User: The target is an HTH asnC-type domain-containing protein.

Target sequence: MELADRIGLSPTPCGRRVKRLEDEGVILGYAARIDPAALGQNISVLVSVRLARHGPEGTDQFLATIADRPEVTECLLVTGNIDFMLRVWVSDIEALGTFIRDVLQSIPAVAETTTMVILKQGAR

Starting binder: SSIRERIEENLAKIEELKEEIEEAMEAGEDPSELLEEFHLLLLEVIFDFQEEFGEELDEDVVLSIPDGYSNPAEPLENMTEIYEFLKERVENQ

In silico complex, binder last:
């Protein structure tokens, strides 16, 4: 209904087209993209994480803990010398330090973390 | 700008901290609290630098800071390299 009002189509034909796309799996869902800075999350870092133990138990423990943290907007399981790459947003440096010490480094499976600050990324 | 002034003040504090850390290590004392202070001040400078000068950099730059230490000499060296990078850029602006 709301989409039809914005573009002037009758509600019935527009509604059937959107529903068909959803049923066919072409539209997977709807979401707003929000700039974290607008919510007071002014600092963004990447944090690499290495676990002390290899295997699904340590991975599951880590992921369960991170799943509850709104500061973490991305968590990538990677290959190589580290196990995860996180994107972390916080309000200020004190909050970053607290998150690293009290959330990440308090997880028993975590052996090491490294904070990475991107000063400049890619040409535009 | 006031951000540039804050950067310069914190770089001066880092220089003093660096000397204190080196003296503590030579004396066989535990530098852990001083290294933590260096780490936090360095992060403040990094983010202030990103805000004030990030767009003026000629190349992509990523600064990596280990969040813990088992050997204090290694993080001191890594953080000092970052400090020198930032100090030089601020002086040349």
């Amino acid at each position: 209904m709301e989409l039809a009002d914005r573009i002037g189509l009758s509600p019935t034909p527009c509604g059937r087209r959107v529903k068909r796309l959803e049923d066919e799996g072409v539209i997977l869902g709807y979401a707003a993209r929000i700039d974290p800075a607008a919510l007071g999350q002014n600092i963004s870092v990447l944090v690499s994480v290495r676990l002390a133990r290899h295997g699904p138990e340590g991975t599951d423990q880590f992921l369960a803990t991170i799943a509850d943290r709104p500061e973490v907007t991305e968590c990538l399981l990677v290959t190589g010398n580290i196990d995860f790459m996180l994107r972390v947003w916080v309000s200020d440096i004190e909050a970053l330090g607290t998150f690293i010490r009290d959330v990440l480094q308090s997880i028993p499976a975590v052996a090491e973390t490294t904070t990475m600050v991107i000063l400049k990324q890619g040409a535009r | 700008s006031s951000i540039r002034e804050r950067i310069e003040e914190n770089l001066a504090k880092i220089e003093e901290l660096k000397e204190e850390i080196e003296e503590a290590m030579e004396a066989g004392e535990d530098p852990s609290e001083l290294l933590e202070e260096f780490h936090l001040l360095l992060l403040e400078v990094i983010f202030d630098f990103q805000e004030e000068f990030g767009e003026e950099l000629d190349e992509d730059v990523v600064l990596s800071i280990p969040d813990g230490y088992s050997n204090p000499a290694e993080p001191l060296e890594n953080m000092t390299e970052i400090y020198e990078f930032l100090k030089e850029r601020v002086e040349n602006q």

Reply: All structures and binding outcomes here are computer predictions, not measurements.

User: What do the binder mutations E36D and G68S do in the first trial?

Reply: The modelled interaction gets stronger, and both enter the baseline, the best design so far. On binder helix 2, Asp36 loses Glu36's faint contact with target Arg101. In a loop, Gly68 only grazes target Gln105, while Ser68 also brushes Ala111, Glu112 and Thr113. That added reach may help, but neither mutation is tested alone.

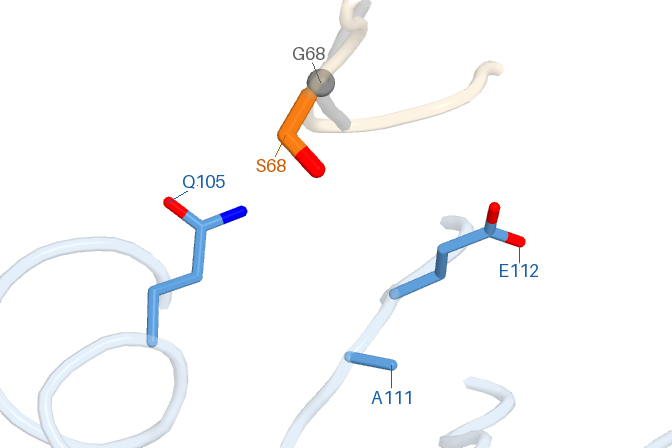
G68S near target Gln105, Ala111 and Glu112, with the old residue gray, the new one orange and target residues blue. The close-ups each come from a single predicted structure, whose polar contacts are dashed; the description keeps to bonds found in a majority of the models.

User: How about L43R with E59S?

Reply: The modelled interaction becomes much weaker. Binder Leu43, on helix 2, rests against target Ile93, and loop residue Glu59 skims target Lys120, but the variant has no reliable placement. A charged arginine plausibly suits the hydrophobic Ile93 poorly, though E59S may contribute.

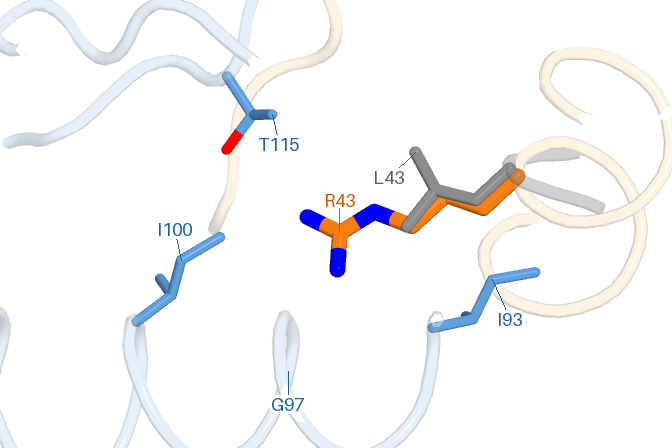
L43R beside target Ile93, Gly97, Ile100 and Thr115.

User: What happens with L63Y alone?

Reply: It greatly weakens the modelled interaction. Leu63, on the binder's strand, pairs its backbone with target Val117 and lays its side chain against target Leu119. With tyrosine, no dependable complex emerges, suggesting that the larger ring and its hydroxyl fit badly beside the paired strands.

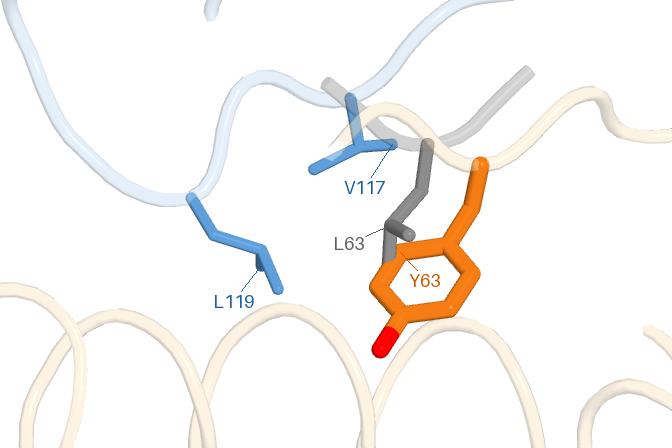
L63Y with target Val117 and Leu119.

User: And I46V together with L63N?

Reply: Again the modelled interaction is far weaker, and the binder's position is uncertain. In the baseline, binder Ile46 on helix 2 and Leu63 both meet target Val117. Shortening one and making the other polar could strip hydrophobic cover from the target's strand.

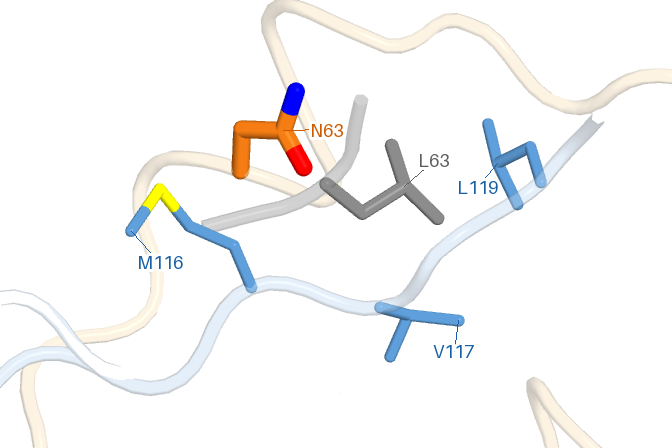
L63N near target Met116, Val117 and Leu119.

User: What if L63Y is paired with I65V?

Reply: The result is a much weaker modelled interaction. Binder Ile65 continues the strand pairing through a backbone hydrogen bond to target Thr115, but this variant cannot be placed reliably. Since L63Y alone causes a large drop, the trial says little about Val65.

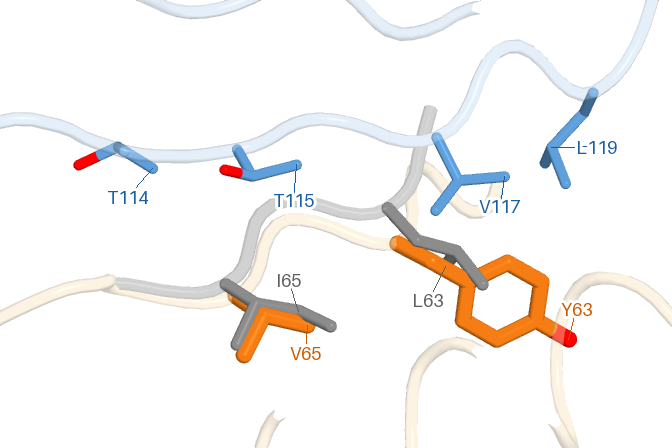
L63Y and I65V along target Thr114, Thr115, Val117 and Leu119.

User: What comes of E59L and P66N?

Reply: The modelled interaction weakens sharply, with no trustworthy bound arrangement. Binder Glu59 only grazes target Lys120, and Pro66 on the strand only grazes target Thr113 and Thr114. Such light contacts do not explain the loss, although proline's rigidity might help shape the strand.

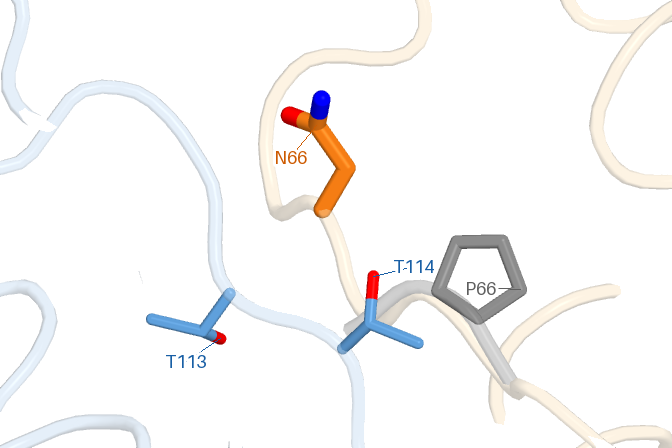
P66N near target Thr113 and Thr114, with the variant superimposed on the baseline pose.

User: How do E59R and L63W fare?

Reply: They leave the modelled interaction much weaker. Binder Trp63 loses leucine's backbone bond to target Val117 and its packing against Leu119, merely brushing Met116. Binder position 59 now skims target Leu119 instead of Lys120, and binder Leu43, Phe49 and Gln50 lose contacts too. The bulky indole may pry the strands apart.

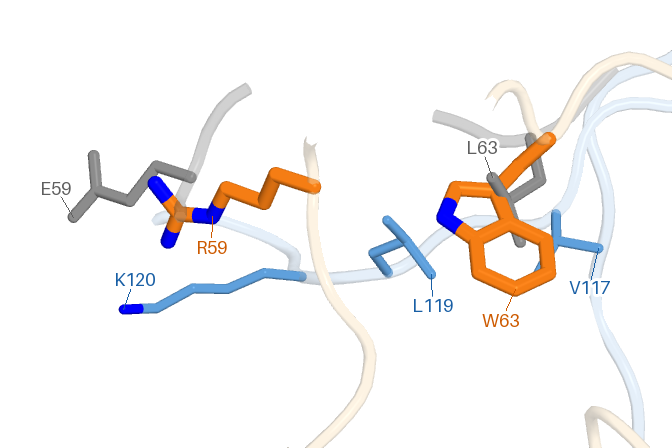
L63W and E59R with target Val117, Leu119 and Lys120.

User: What about D67S and S68Q?

Reply: The modelled interaction gets far weaker. In the binder's loop, Asp67 lies against target Ile100 and Thr114 and hydrogen-bonds to Thr113 and Thr115. Ser67 instead bonds to the backbone of target Val110 and Ala111, while Gln68 just reaches Ala111. The binder shifts, and its Leu43, Phe49 and Val61 lose contacts, so this loop may help set the alignment.

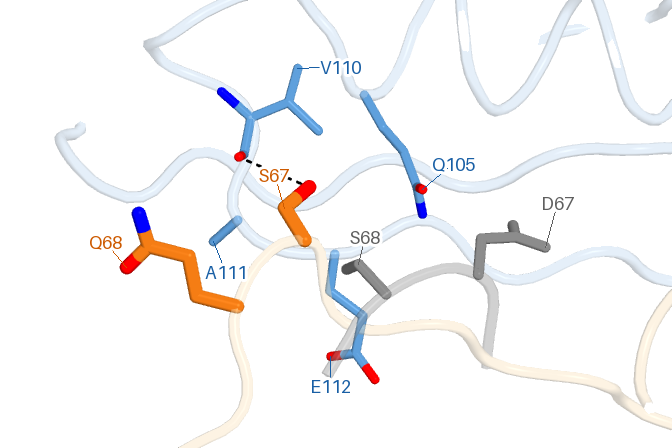
D67S and S68Q near target Gln105, Val110, Ala111 and Glu112, with the old binder superimposed on the new pose.

User: What does F47Y do?

Reply: It makes the modelled interaction weaker. Phe47, on binder helix 2, sits among target Ile43, Val45, Ile93 and Val117. Tyrosine keeps those contacts and adds a hydrogen bond to the backbone of target Ser44. Burying a hydroxyl in this hydrophobic patch may cost more than the bond returns.

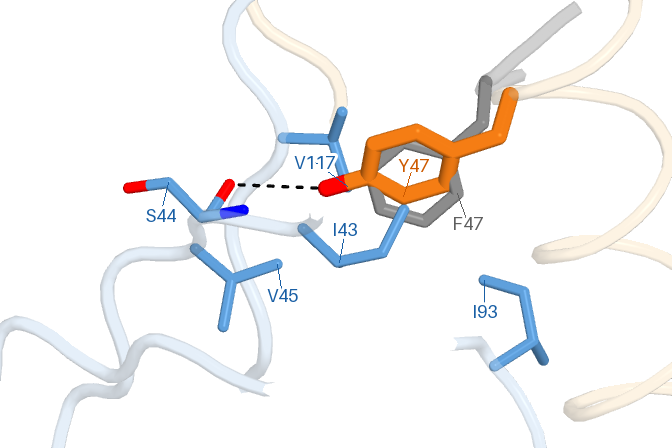
F47Y among target Ile43, Ser44, Val45, Ile93 and Val117.

User: What happens when L43Q is combined with L63P?

Reply: The modelled interaction turns much weaker, and no reliable complex is predicted. Glutamine puts a polar group where binder Leu43 rests on target Ile93. Proline lacks the backbone amide hydrogen, so it could disrupt the pairing of binder position 63 with target Val117. Either mutation might account for the loss.

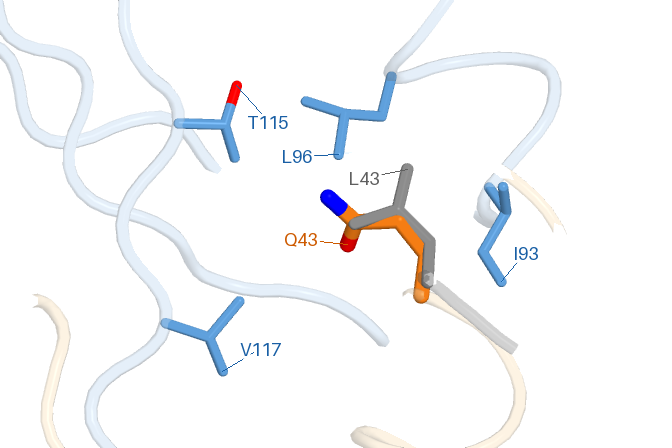
L43Q near target Ile93, Leu96, Thr115 and Val117, with the variant superimposed on the baseline pose.

User: And L57F with E59Q?

Reply: This pair weakens the modelled interaction. In the binder's loop, Phe57 keeps leucine's contact with target Leu119 and adds packing and a backbone hydrogen bond to Lys120. Binder Gln59 grazes that lysine just as glutamate does. The contacts do not account for the decline.

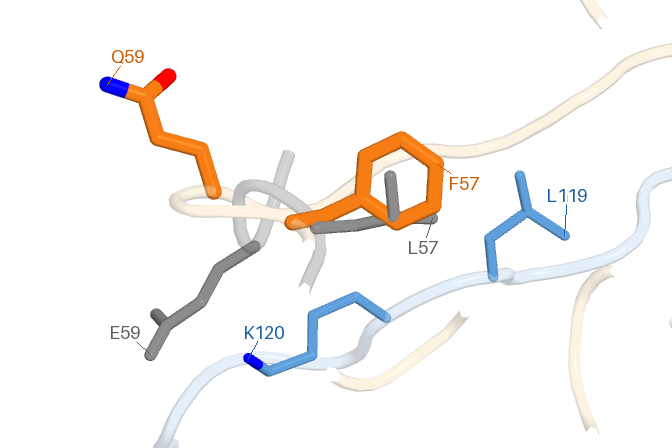
L57F and E59Q beside target Leu119 and Lys120.

User: What is the effect of F85L?

Reply: A much weaker modelled interaction. Phe85, on binder helix 3, has only a glancing contact with target Leu119, and leucine has no lasting one. Yet binder Leu43 also loses target Ile93, while binder Phe49 loses its packing and Val61 its backbone bond with Leu119. The ring probably supports the binding face from behind.

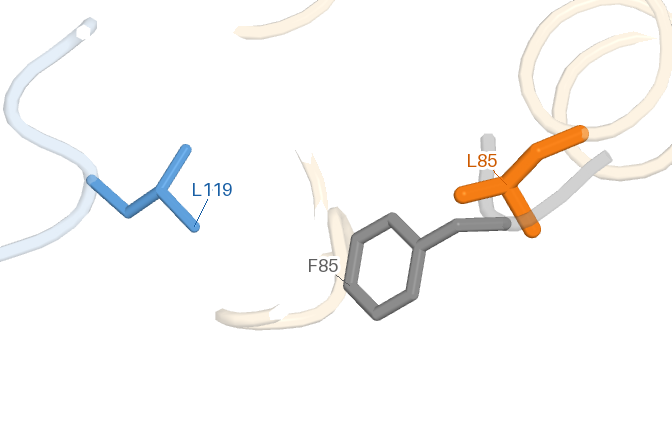
F85L with target Leu119.

User: How does D58P with F85I compare with the baseline?

Reply: Its modelled interaction is far weaker. At binder loop position 58, a faint contact moves from target Lys120 to Leu119, and binder Ile85 makes no stable contact. Binder Phe49, Gln50 and Val61 each lose an interaction with Leu119. The resemblance to F85L suggests the missing ring matters, though proline could also distort the loop.

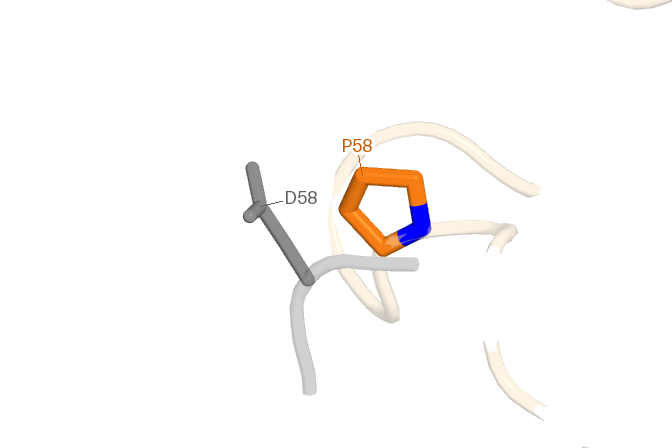
D58P, with the old binder superimposed on the new pose and no target residue near enough to draw.

User: What about L63Q and S68L?

Reply: Together they weaken the modelled interaction greatly, leaving no convincing placement. Glutamine puts a polar amide where binder Leu63 meets target Leu119, and leucine replaces the small serine near target Glu112. The loss fits the other Leu63 replacements, but S68L may share in it.

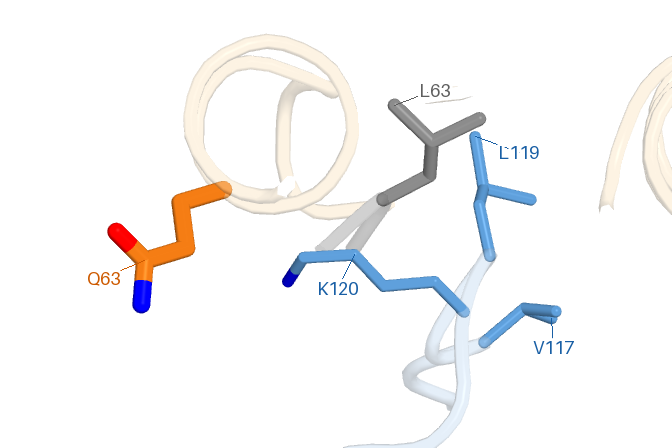
L63Q near target Val117, Leu119 and Lys120, with the variant overlaid on the baseline pose.

User: What does I65V do by itself?

Reply: The modelled interaction gets stronger, so Val65 joins the baseline. Both residues make the same backbone hydrogen bond to target Thr115, so the contacts offer no explanation. Valine keeps the beta branching that suits a strand, and its smaller size may fit more easily.

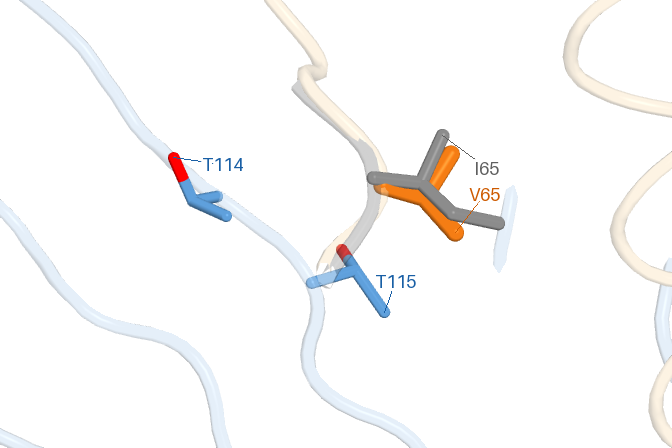
I65V beside target Thr114 and Thr115.

User: And Q50G with V61I?

Reply: They strengthen the modelled interaction, and both are carried forward. On binder helix 2, Gly50 gives up glutamine's hydrogen bond to the backbone of target Ile118 and only skims Leu119. On the strand, Ile61 keeps valine's backbone bond to target Leu119, but not its packing there or its bond to Lys120.

Nearby, binder Gly54 gains a backbone bond with target Gly122, and binder Asp60 trades packing against target Gln121 for a bond to its backbone. Asp60 also settles against target Lys120 as binder Leu57 lets go of it. This rearrangement may explain the gain, but neither mutation can be credited separately.

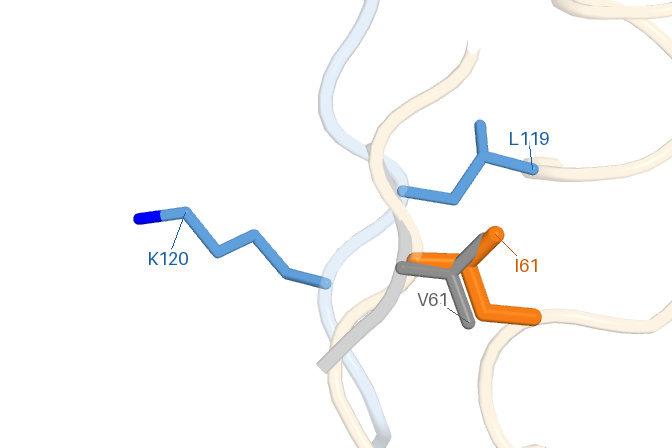
V61I beside target Leu119 and Lys120.

User: What happens with E44P?

Reply: The modelled interaction becomes much weaker. Binder Pro44 touches target Ile93 as glutamate does, and binder Leu63 gains contact with target Leu119. However, binder Leu43 loses Ile93, and Asp67 loses its bond to the backbone of target Thr114. Proline lacks the amide hydrogen a helix uses, so it probably distorts helix 2.

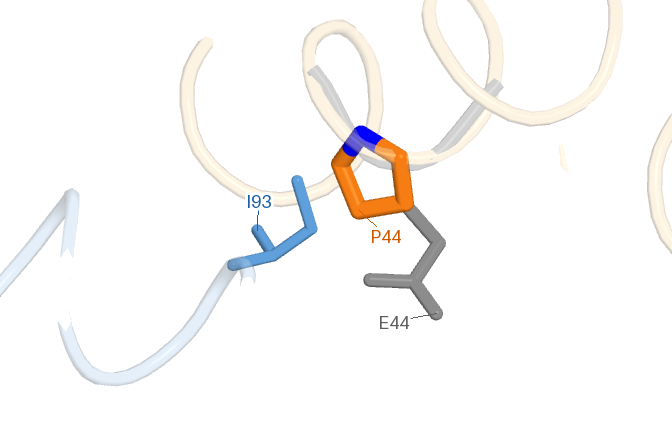
E44P next to target Ile93.

User: How about I61V and L63A?

Reply: They give a far weaker modelled interaction. Both binder residues keep their backbone bonds and now lie against target Leu119, and binder Val62 gains contact with target Met116. But the recently gained contacts of binder Gly54 and Asp60 with target Lys120 through Gly122 disappear. Alanine may be too small to replace leucine, though the return to Val61 could matter too.

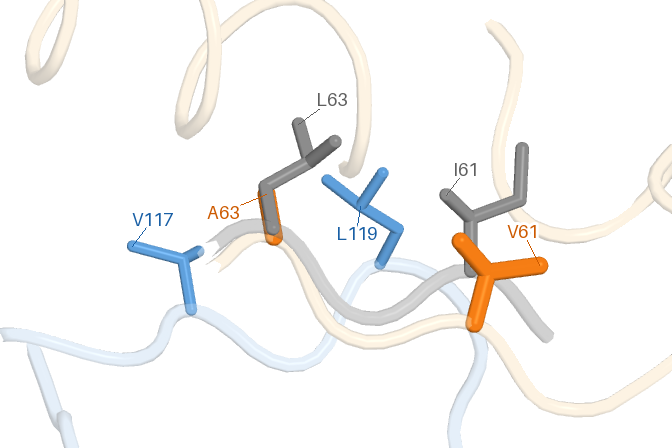
L63A and I61V with target Val117 and Leu119.

User: What does D67F do?

Reply: The modelled interaction is essentially unchanged, and the baseline keeps Asp67. Phenylalanine retains the backbone bonds to target Gln105 and Thr113 and leans on Gln105, but gives up aspartate's side-chain hydrogen bonds. Binder His39 and Leu63 gain contacts with target Ile100 and Leu119 respectively, binder Leu43 moves from target Ile93 to Leu96, and binder Ser68 loses a bond to Thr113. New packing may offset the lost polar contacts.

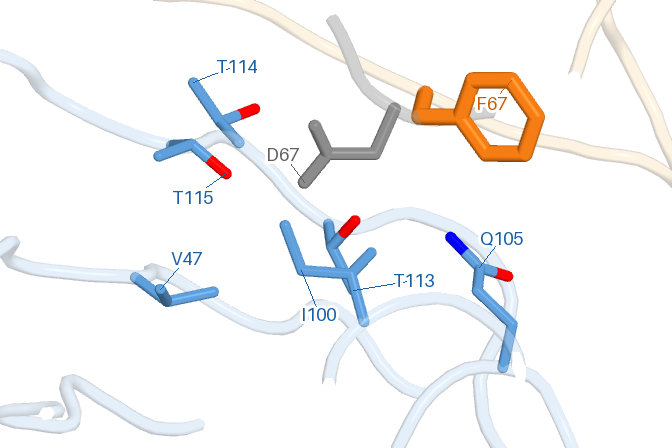
D67F among target Val47, Ile100, Gln105, Thr113, Thr114 and Thr115.

User: Which design is best overall, and what does this target want from a binder?

Reply: The best carries E36D, Q50G, V61I, I65V and G68S, and its modelled interaction is much stronger than the starting design's.

Final binder: SSIRERIEENLAKIEELKEEIEEAMEAGEDPSELLDEFHLLLLEVIFDFGEEFGEELDEDIVLSVPDSYSNPAEPLENMTEIYEFLKERVENQ

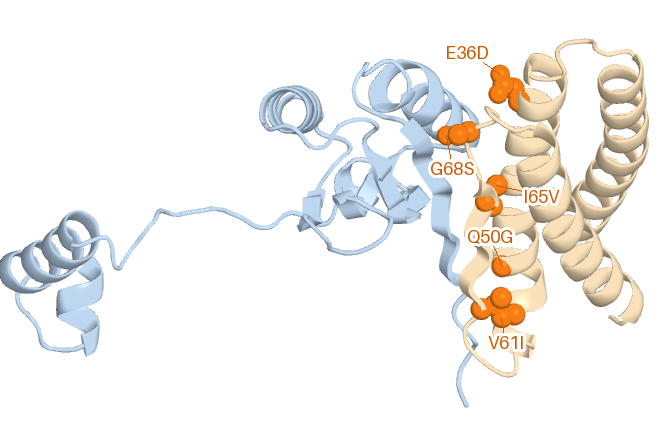
The final complex, with the target pale blue, the binder pale orange and side chains that differ from the start as orange spheres.

The predictions favor a binder strand whose Ile61, Leu63 and Val65 pair with the backbone of target Leu119, Val117 and Thr115. Beta-branched residues suit positions 61 and 65, and leucine suits 63. Alongside, helix 2 should offer hydrophobic side chains: Leu43 for target Ile93, Ile46 for target Val117, Phe49 for target Leu119, and Phe47 for the patch around target Ile43 and Val45.

At one end of the strand, binder Asp67 and Ser68 hydrogen-bond to the target's threonine stretch, although phenylalanine serves about equally at 67. At the other, Gly50 with Ile61 is favored, accompanied by contacts from binder Gly54 and Asp60 to target Lys120 through Gly122.

The predictions argue against aromatic, polar, very small or proline replacements for binder Leu63, and against polar or charged ones for Leu43, though most of these come paired with other mutations. They also disfavor a hydroxyl on Phe47, proline at 44 and an aliphatic replacement for Phe85, which appears to support the interface while hardly touching the target.